# Mutating an antibody Fv against a thioesterase

The target was a thioesterase from Alphaproteobacteria, possibly a single domain of it: MPKELKYGPIFLEETIKEDWIDFNGHMNMAYYVLLFDQALTNFLDSLGLGRNYVRASGKSLFALENHVTYQHELKQGEPVCVHFQLLDMDSKFIHYFMRLFHKDAPTTAATMEQISLHVNMENRMPTRFLEKNMTALLKIRDDHEKYDKPREMGRTIAIRRHPKKSSATPQSSES

The starting Fv, numbered sequentially along each chain, was: VH: EVQLVESGGGLIQPGGSLRLSCVVSGFTVSDQSMSWIRQAPGKGLEWVSVIYPDGGTDYADSVKGRFTISRDSSQNTLYLQMNSLRAEDTAVYYCARGRAPLLAWGQGTLVTVSS VL: DIQMTQSPSPLSASVGDRVTITCQASQDIDIQFNWYQQKPGKAPKLLIHDADELQAGVPSRFSGSGSGTDFTFTISSLQPEDIATYYCQQYDSILITFGGGTKVEIK

Predicted structure:
């Protein structure tokens, strides 16, 4: 509700399942990505770009690249939701951001920035969206500009090393 | 290179059965949709059936319940089992890679249903 | 079923002529539309997919346009090897349908 005004509409609500927990009692990082994929699937289904679309058109969206941040551990039974924000698109690509939110903490547990390419599965080549899908996606992108720009987007993975601060060292009289 | 070779056509009496084969090379038969299309002598093209990568199938209304599309990935072969054949099933039958679009076509095999 | 109505059929033209074939769908099919060429005694060959996308290796004299219900196929300068029947096809429905074909002949 208030978070949808900030982070975009919710496309998944879940409770963390026992099968997702590793031996140490925390959700395995792969299942964070599973939840993001399920939310993406729900978004695409809402546009008619899901399984029936793939069968009818022979076209599908392939994820090419993502950047995931893991910010908070999750335990069995914890309630979460996934927010979705379309950042940009063109005739063949969509660029989007998802936020896995812990409803009870409350806090962001993980984020995923992802780019997907529309592909004709028959010839394995990039192909443009149908005009109706292009129209719908452009409207969503424009509408989603009202949400906060994610702080996590556009990050590179690196060990951050800060230059050491110059210090004035008192002259020592010792030798 | 992509190649599709149909076989199994011939002369059959109405009510009979026939199985068409399509041996493919240059791609794996289960990785893409595969279709059968037919063309009656001197007539246009008619789509018959498709099998999808997940094994699902769809049929034209004119053949539903009588024809079965299948495949065997170990032999890289597409099949069309045709039962309860009628005179209007007389046509050249093409196998094709894909559904939308039909990217590559075989040269066809003739099925003649005549008493 | 989505009915595809092709015209003209047949078509006679001279070498070098601009040839135009039209195809009309019985309902809005967006750009889910392809053109095929079938030379005498041969299997069909895909020329254009998604209304205007030329297949690799297809000469640039071939082009397509349209969306919705009205589609056009053009040969900018007819060559002797272009003698064929041309078929349109929709794929908006699971039940694929073709137009009736346009036979192109040299005068």
């Amino acid at each position: 509700m208030p978070k949808e005004l900030k982070y975009g509409p919710i496309f998944l609500e879940e409770t963390i399942k026992e099968d997702w927990i590793d031996f140490n009692g925390h959700m395995n990082m792969a299942y964070y990505v599973l939840l993001f994929d399920q939310a993406l699937t729900n978004f695409l289904d809402s546009l008619g770009l899901g399984r029936n679309y793939v069968r009818a058109s022979g076209k599908s969206l392939f994820a090419l690249e993502n950047h995931v941040t893991y910010q908070h551990e999750l335990k069995q039974g914890e309630p979460v939701c996934v927010h979705f924000q379309l950042l940009d698109m063109d005739s063949k690509f969509i660029h989007y951001f998802m936020r896995l939110f812990h409803k009870d903490a409350p806090t962001t547990a993980a984020t995923m920035e992802q780019i997907s390419l529309h592909v004709n599965m028959e010839n394995r080549m990039p192909t443009r969206f149908l005009e109706k899908n292009m129209t719908a996606l452009l409207k969503i992108r424009d509408d989603h500009e009202k949400y906060d720009k994610p702080r996590e987007m556009g990050r590179t993975i690196a060990i951050r090393r800060h230059p050491k601060k110059s210090s004035a060292t008192p002259q020592s009289s010792e030798s | 290179e992509v190649q599709l070779v149909e076989s199994g056509g011939g002369l059959i009496q109405p009510g009979g059965s026939l199985r068409l084969s399509c041996v493919v090379s240059g791609f794996t038969v289960s990785d893409q949709s595969m279709s059968w299309i037919r063309q009656a002598p001197g007539k246009g093209l008619e789509w018959v059936s498709v099998i999808y990568p997940d094994g699902g199938t769809d049929y034209a209304d004119s053949v539903k319940g009588r024809f079965t599309i299948s495949r065997d990935s170990s032999q890289n072969t597409l099949y069309l089992q045709m039962n309860s054949l009628r005179a209007e099933d007389t046509a050249v039958y093409y196998c094709a890679r894909g559904r939308a679009p039909l990217l590559a076509w075989g040269q066809g095999t003739l099925v003649t249903v005549s008493s | 079923d989505i009915q595809m109505t092709q015209s003209p059929s047949p078509l006679s033209a001279s070498v070098g002529d601009r040839v135009t074939i039209t195809c009309q769908a019985s309902q809005d099919i967006d750009i889910q539309f392809n053109w095929y060429q079938q030379k005498p005694g041969k299997a069909p060959k895909l020329l254009i997919h998604d209304a205007d996308e030329l297949q690799a290796g297809v000469p640039s004299r071939f082009s397509g346009s349209g969306s919705g219900t009205d589609f056009t196929f053009t040969i900018s300068s007819l060559q002797p090897e272009d003698i064929a029947t041309y078929y349109c096809q929709q794929y908006d429905s699971i039940l694929i349908t073709f137009g009736g074909g346009t036979k192109v002949e040299i005068k």

All structures and outcomes here were computed rather than measured, so every effect on binding is a prediction.

1. Under heavy-chain Asp54Ser and Arg99Pro, the predicted interface became much weaker than that of the starting design, which remained the baseline. Asp54 in CDR-H2 had formed salt bridges with target Arg51 and Arg55, while Arg99 in CDR-H3 had rested against target Ala56 and hydrogen-bonded to its backbone. The variant could not be placed reliably on the target. Serine lacks the charge for a salt bridge, and proline restricts a loop's shape, so either mutation could have been responsible.

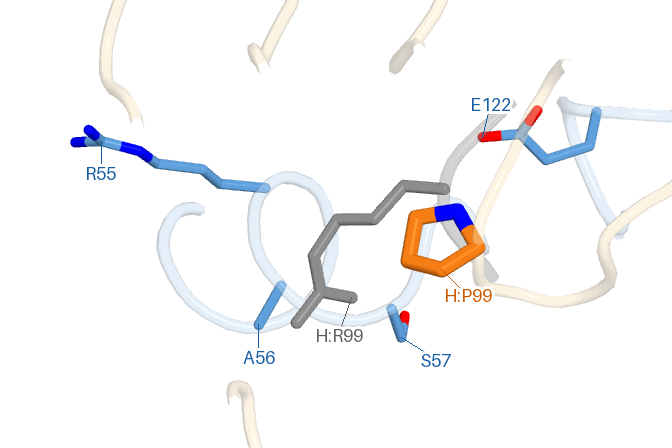
Heavy-chain Arg99Pro beside target Arg55, Ala56, Ser57 and Glu122, with the old side chain gray, the new one orange and target residues blue. In every panel, a dashed line is a polar contact in that particular model; the discussion ignores those that don't recur across predictions.

2. As for heavy-chain Gly98Asp with light-chain Asp52Asn and Tyr91Phe, the Fv ended up with far worse predicted binding, and the baseline stood. Gly98 in CDR-H3 had only grazed target Glu122, whereas Asp98 formed a salt bridge with target Arg55 in a shifted pose. Heavy-chain Asp54 lost its own bridge to that arginine. In the light chain, Asn52 gave up the salt bridge to target Arg128, and Phe91, lacking a hydroxyl, lost the hydrogen bond to target Lys59 and moved from Ser57 to Ala56. The new charge pair apparently did not repay these losses.

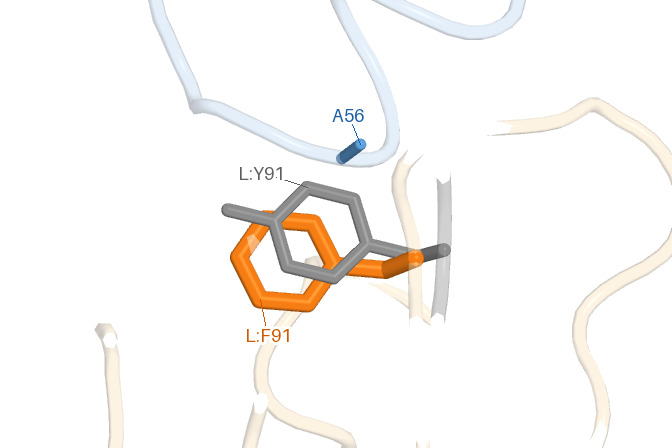
Light-chain Tyr91Phe beside target Ala56, with the old binder laid onto the new pose.

3. Adding heavy-chain Ser33Val and light-chain Ile31Tyr was predicted to make binding tighter, and this variant became the baseline. In CDR-L1, Ile31 had lain against target Arg128, Leu130 and Glu131. Tyr31 left Glu131 but also reached target Lys59 and Phe129, and it hydrogen-bonded to the backbones of Arg128 and Phe129. Val33 in CDR-H1, like the serine, scarcely met target Glu122, and neighboring heavy-chain Gln32 lost its hydrogen bond there. Tyrosine, with a broad ring and a polar tip, made the more visible change, but the pairing left the credit unassigned.

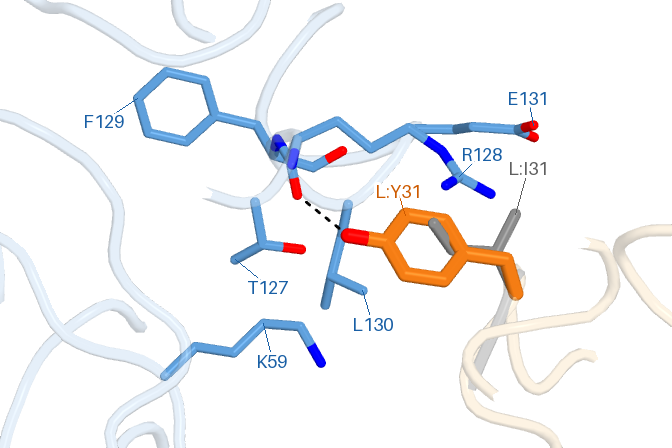
Light-chain Ile31Tyr with target Lys59 and Thr127 through Glu131.

4. With heavy-chain Arg99Asn and light-chain Tyr31Ile, the modeled interface became weaker, and neither mutation was kept. Arg99 had hydrogen-bonded to the backbones of target Arg55 and Ala56 and, through its own backbone, to target Glu122. The shorter asparagine merely brushed Glu122. Ile31 returned to its original packing, without tyrosine's hydrogen bonds. Both chains thus surrendered polar contacts, and either loss might have mattered.

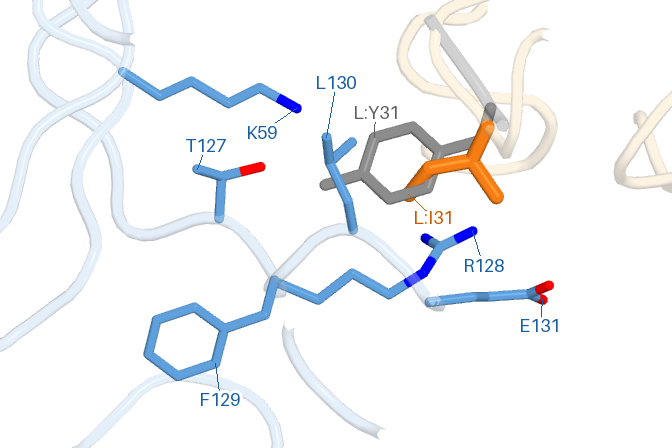
Light-chain Tyr31Ile with target Lys59 and Thr127 through Glu131.

5. As for heavy-chain Tyr52Gln and Ala100Asp with light-chain Asp50Arg, predicted binding ended up far worse, leaving the baseline unchanged. Tyr52 had leaned on target Arg55, the Ala100 backbone had bonded to target Glu122, and Asp50 in CDR-L2 had paired with target Lys59. No dependable pose emerged to show new contacts. Repulsion was a plausible cause, since the mutations put an acid near a glutamate and a base near a lysine.

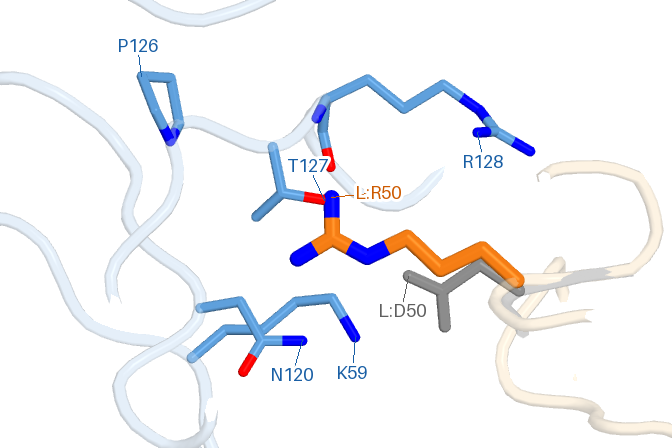
Light-chain Asp50Arg near target Lys59, Asn120 and Arg128, with the variant laid onto the earlier design's pose.

6. Adding heavy-chain Gly56Ala and Arg99Leu with light-chain Tyr31Pro was expected to make binding much weaker, and the variant was dropped. Gly56 in CDR-H2 had hardly touched target Arg55, but Arg99 and Tyr31 had both hydrogen-bonded to the target's backbone. Leucine and proline side chains cannot make such bonds. This offered only a tentative explanation, because the variant's position on the target was uncertain.

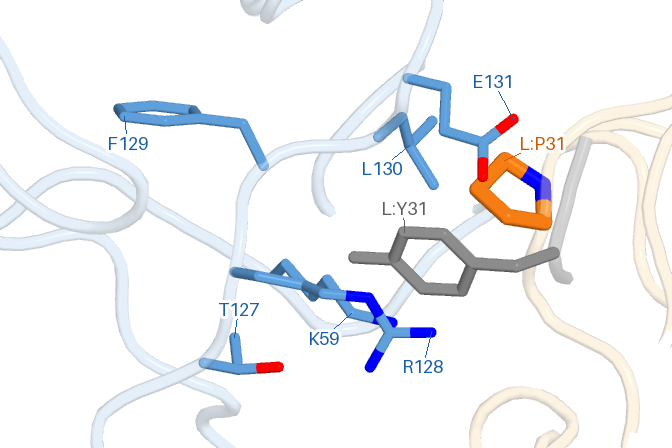
Light-chain Tyr31Pro near target Lys59 and Thr127 through Glu131, with the variant laid onto the earlier design's pose.

7. Under light-chain Tyr31Ala and Asp50Gln, the computed interface became much weaker, so the baseline held. Alanine kept only a glancing contact with target Arg128. Gln50 hydrogen-bonded to target Lys59 and Arg128 and touched Leu130, while light-chain Glu53 gained a hydrogen bond to target Thr127. These additions seemed a poor exchange for the aromatic ring and Asp50's salt bridge to Lys59.

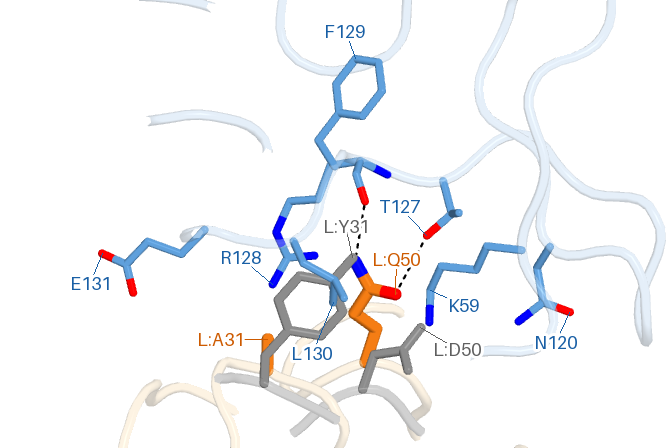
Light-chain Asp50Gln and Tyr31Ala with target Lys59, Asn120 and Thr127 through Glu131.

8. As for light-chain Tyr31Val alone, the Fv was predicted to bind worse, and tyrosine stayed. Valine touched only target Glu131, abandoning tyrosine's contacts with Lys59, Arg128, Phe129 and Leu130. The backbone of light-chain Asp50 also lost its hydrogen bond to target Arg128. This single mutation suggested that a short, branched side chain could not span the patch, and that position 31 helped seat the adjacent loop.

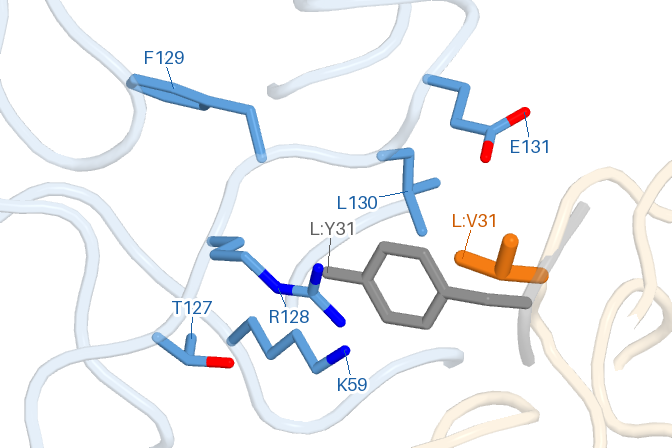
Light-chain Tyr31Val with target Lys59 and Thr127 through Glu131.

9. Adding light-chain Tyr31Leu and Asp52Thr made predicted binding far weaker, and both were discarded. Like valine, leucine met only target Glu131, and the backbone bond from light-chain Asp50 to target Arg128 again disappeared. Thr52 in CDR-L2 had no stable contact to replace aspartate's salt bridge with Arg128. That missing charge may have explained the steeper fall, although leucine was never tried alone here.

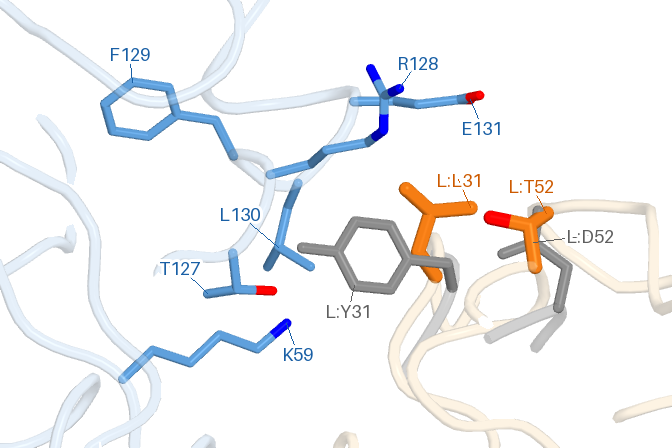
Light-chain Tyr31Leu and Asp52Thr with target Lys59 and Thr127 through Glu131.

10. With heavy-chain Tyr52Trp and Arg99Lys plus light-chain Gln32Leu, the modeled interface became stronger, and all three entered the baseline. Trp52 kept an aromatic ring against target Arg55, a pairing that generally suits arginine's flat, charged end. Lys99 preserved the hydrogen bonds with target Ala56 and Glu122, though not with Arg55. Leu32 in CDR-L1 retained glutamine's contact with target Leu130 and added Lys59, whose long hydrocarbon stem can accept a nonpolar neighbor. Elsewhere, heavy-chain Val33 and Ala100 settled against target Glu122 and Ser57 respectively, and light-chain Ile94 reached target Arg55, while light-chain Tyr91 lost its hydrogen bond to Lys59. Broader packing probably helped, but no single mutation could be credited.

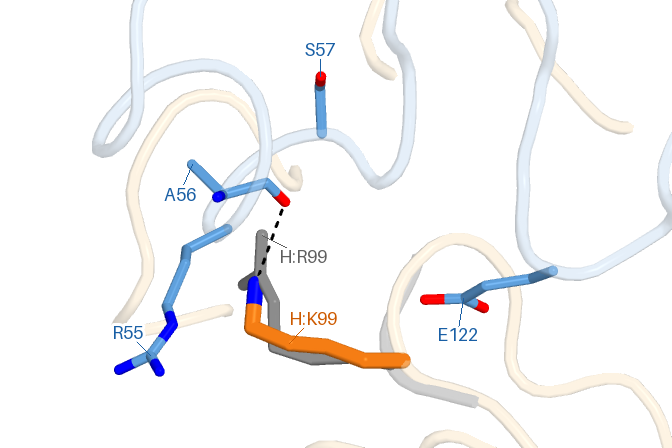
Heavy-chain Arg99Lys with target Arg55, Ala56, Ser57 and Glu122.

11. As for heavy-chain Pro101Leu, the Fv ended up with better predicted binding, and the mutation joined the baseline. This CDR-H3 proline had only skimmed target Asn120 and Glu122. Leu101 packed against target Asn123 and hydrogen-bonded through its backbone to Glu122. Proline has no backbone amide hydrogen, so the gain plausibly came from supplying a donor as well as a longer side chain. Heavy-chain Leu103 also reached Asn123 and Lys99 settled against target Ala56, although heavy-chain Val33 lost its packing with Glu122.

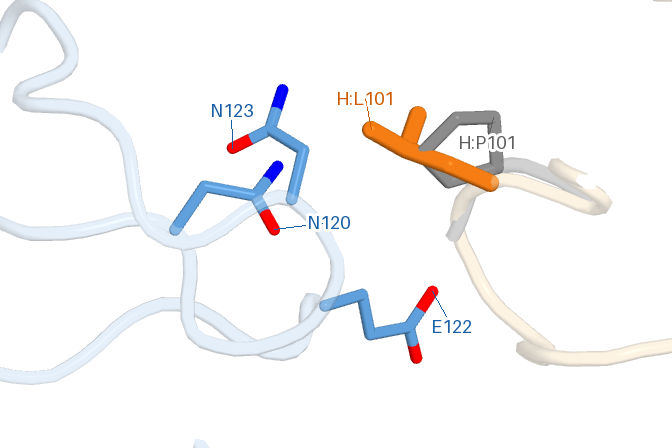
Heavy-chain Pro101Leu with target Asn120, Glu122 and Asn123.

12. Adding light-chain Tyr31Ile to this baseline left expected binding about the same, and tyrosine was retained. Isoleucine lay against target Arg128, Leu130 and Glu131, giving up Lys59, Phe129 and the hydrogen bond to the Arg128 backbone. The contacts did not clearly explain why this cost so little. Tyrosine was evidently dispensable here, which hinted that the heavy-chain mutations had mattered in variants 3 and 4, though the surrounding sequence had since changed.

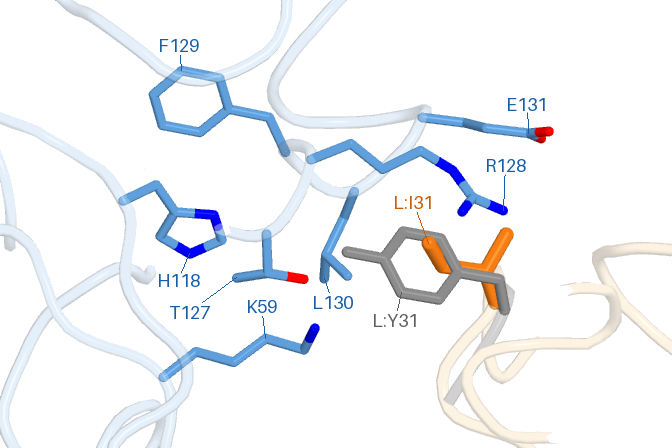
Light-chain Tyr31Ile with target Lys59, His118 and Thr127 through Glu131.

13. Under heavy-chain Gly56Glu and light-chain Tyr31Pro, the predicted interface became far weaker, and the baseline was kept. Glu56 formed salt bridges with target Arg51 and Arg55, where glycine had made almost no contact. Pro31, however, touched only target Leu130, and adjacent light-chain Asp30 lost its packing against target Leu130 and Glu131 and its bond to the Lys132 backbone. Proline probably disturbed CDR-L1 more than the new bridges could offset, although the effect of Glu56 alone was unknown.

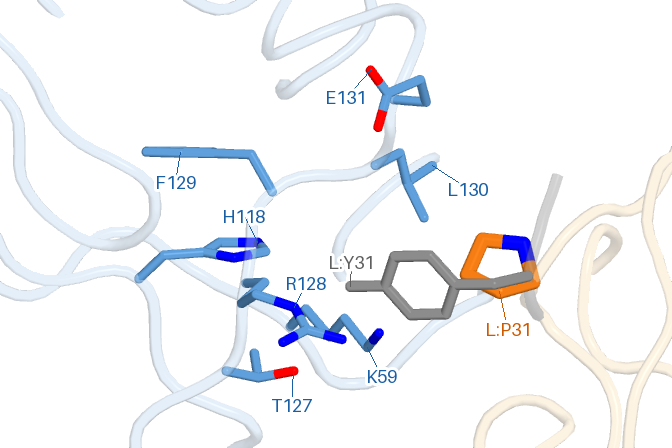
Light-chain Tyr31Pro with target Lys59, His118 and Thr127 through Glu131.

14. As for light-chain Asp52Glu and Tyr91Leu, computed binding ended up worse, and neither was carried forward. Glu52 preserved the salt bridge to target Arg128, while Leu91 in CDR-L3 kept target Ser57 but no longer reached Lys59. Nearby contacts rearranged: heavy-chain Lys99 traded packing on target Ala56 for a bond to the Arg55 backbone, heavy-chain Leu103 left target Glu122, and heavy-chain Leu101 and light-chain Leu32 picked up target Asn120 and Ser57 respectively. Losing the ring seemed the likelier cause, but the longer acid could not be excluded.

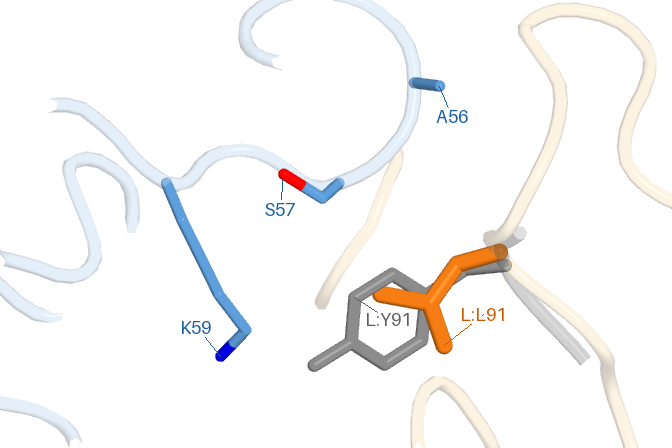
Light-chain Tyr91Leu with target Ala56, Ser57 and Lys59.

The best design overall was variant 11, which was predicted to bind far better than the start and had a confidently modeled interface. It carried heavy-chain Ser33Val, Tyr52Trp, Arg99Lys and Pro101Leu, with light-chain Ile31Tyr and Gln32Leu.

Its sequence was: VH: EVQLVESGGGLIQPGGSLRLSCVVSGFTVSDQVMSWIRQAPGKGLEWVSVIWPDGGTDYADSVKGRFTISRDSSQNTLYLQMNSLRAEDTAVYYCARGKALLLAWGQGTLVTVSS VL: DIQMTQSPSPLSASVGDRVTITCQASQDIDYLFNWYQQKPGKAPKLLIHDADELQAGVPSRFSGSGSGTDFTFTISSLQPEDIATYYCQQYDSILITFGGGTKVEIK

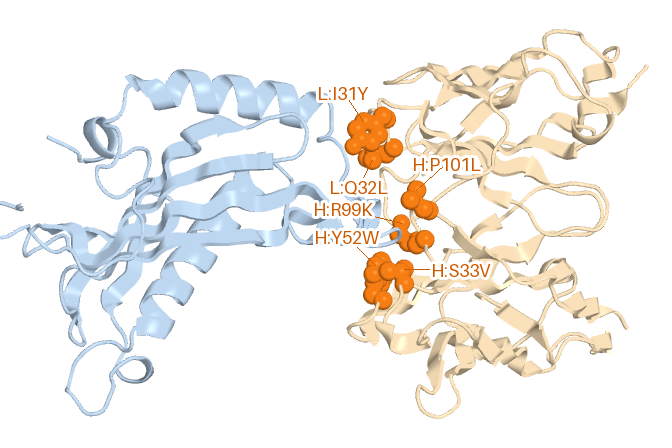
The whole final complex, with the target pale blue, the binder pale orange and side chains that differ from the start as orange spheres.

In the heavy chain, the predictions favored an aromatic residue at 52 and an acid at 54 facing target Arg55, with a long, basic side chain at 99 reaching the backbone of target Ala56. They also favored a backbone at 99 to 101 able to hydrogen-bond with target Glu122, and leucines at 101 and 103 against target Asn123.

In the light chain, they favored acids at 50, 52 and 53 around target Lys59 and Arg128, tyrosine at 91 against target Ser57 and Lys59, and a CDR-L1 lying along target Arg128 through Lys132. That loop did best with Asp30, tyrosine or isoleucine at 31, and Leu32. The predictions disfavored valine at light-chain 31 and, in combination with other mutations, alanine, leucine or proline there. Also on the evidence of combined mutations only, the changes to avoid were removing the negative charge at light-chain 50 or 52, replacing light-chain Tyr91, and putting an uncharged residue at heavy-chain 99.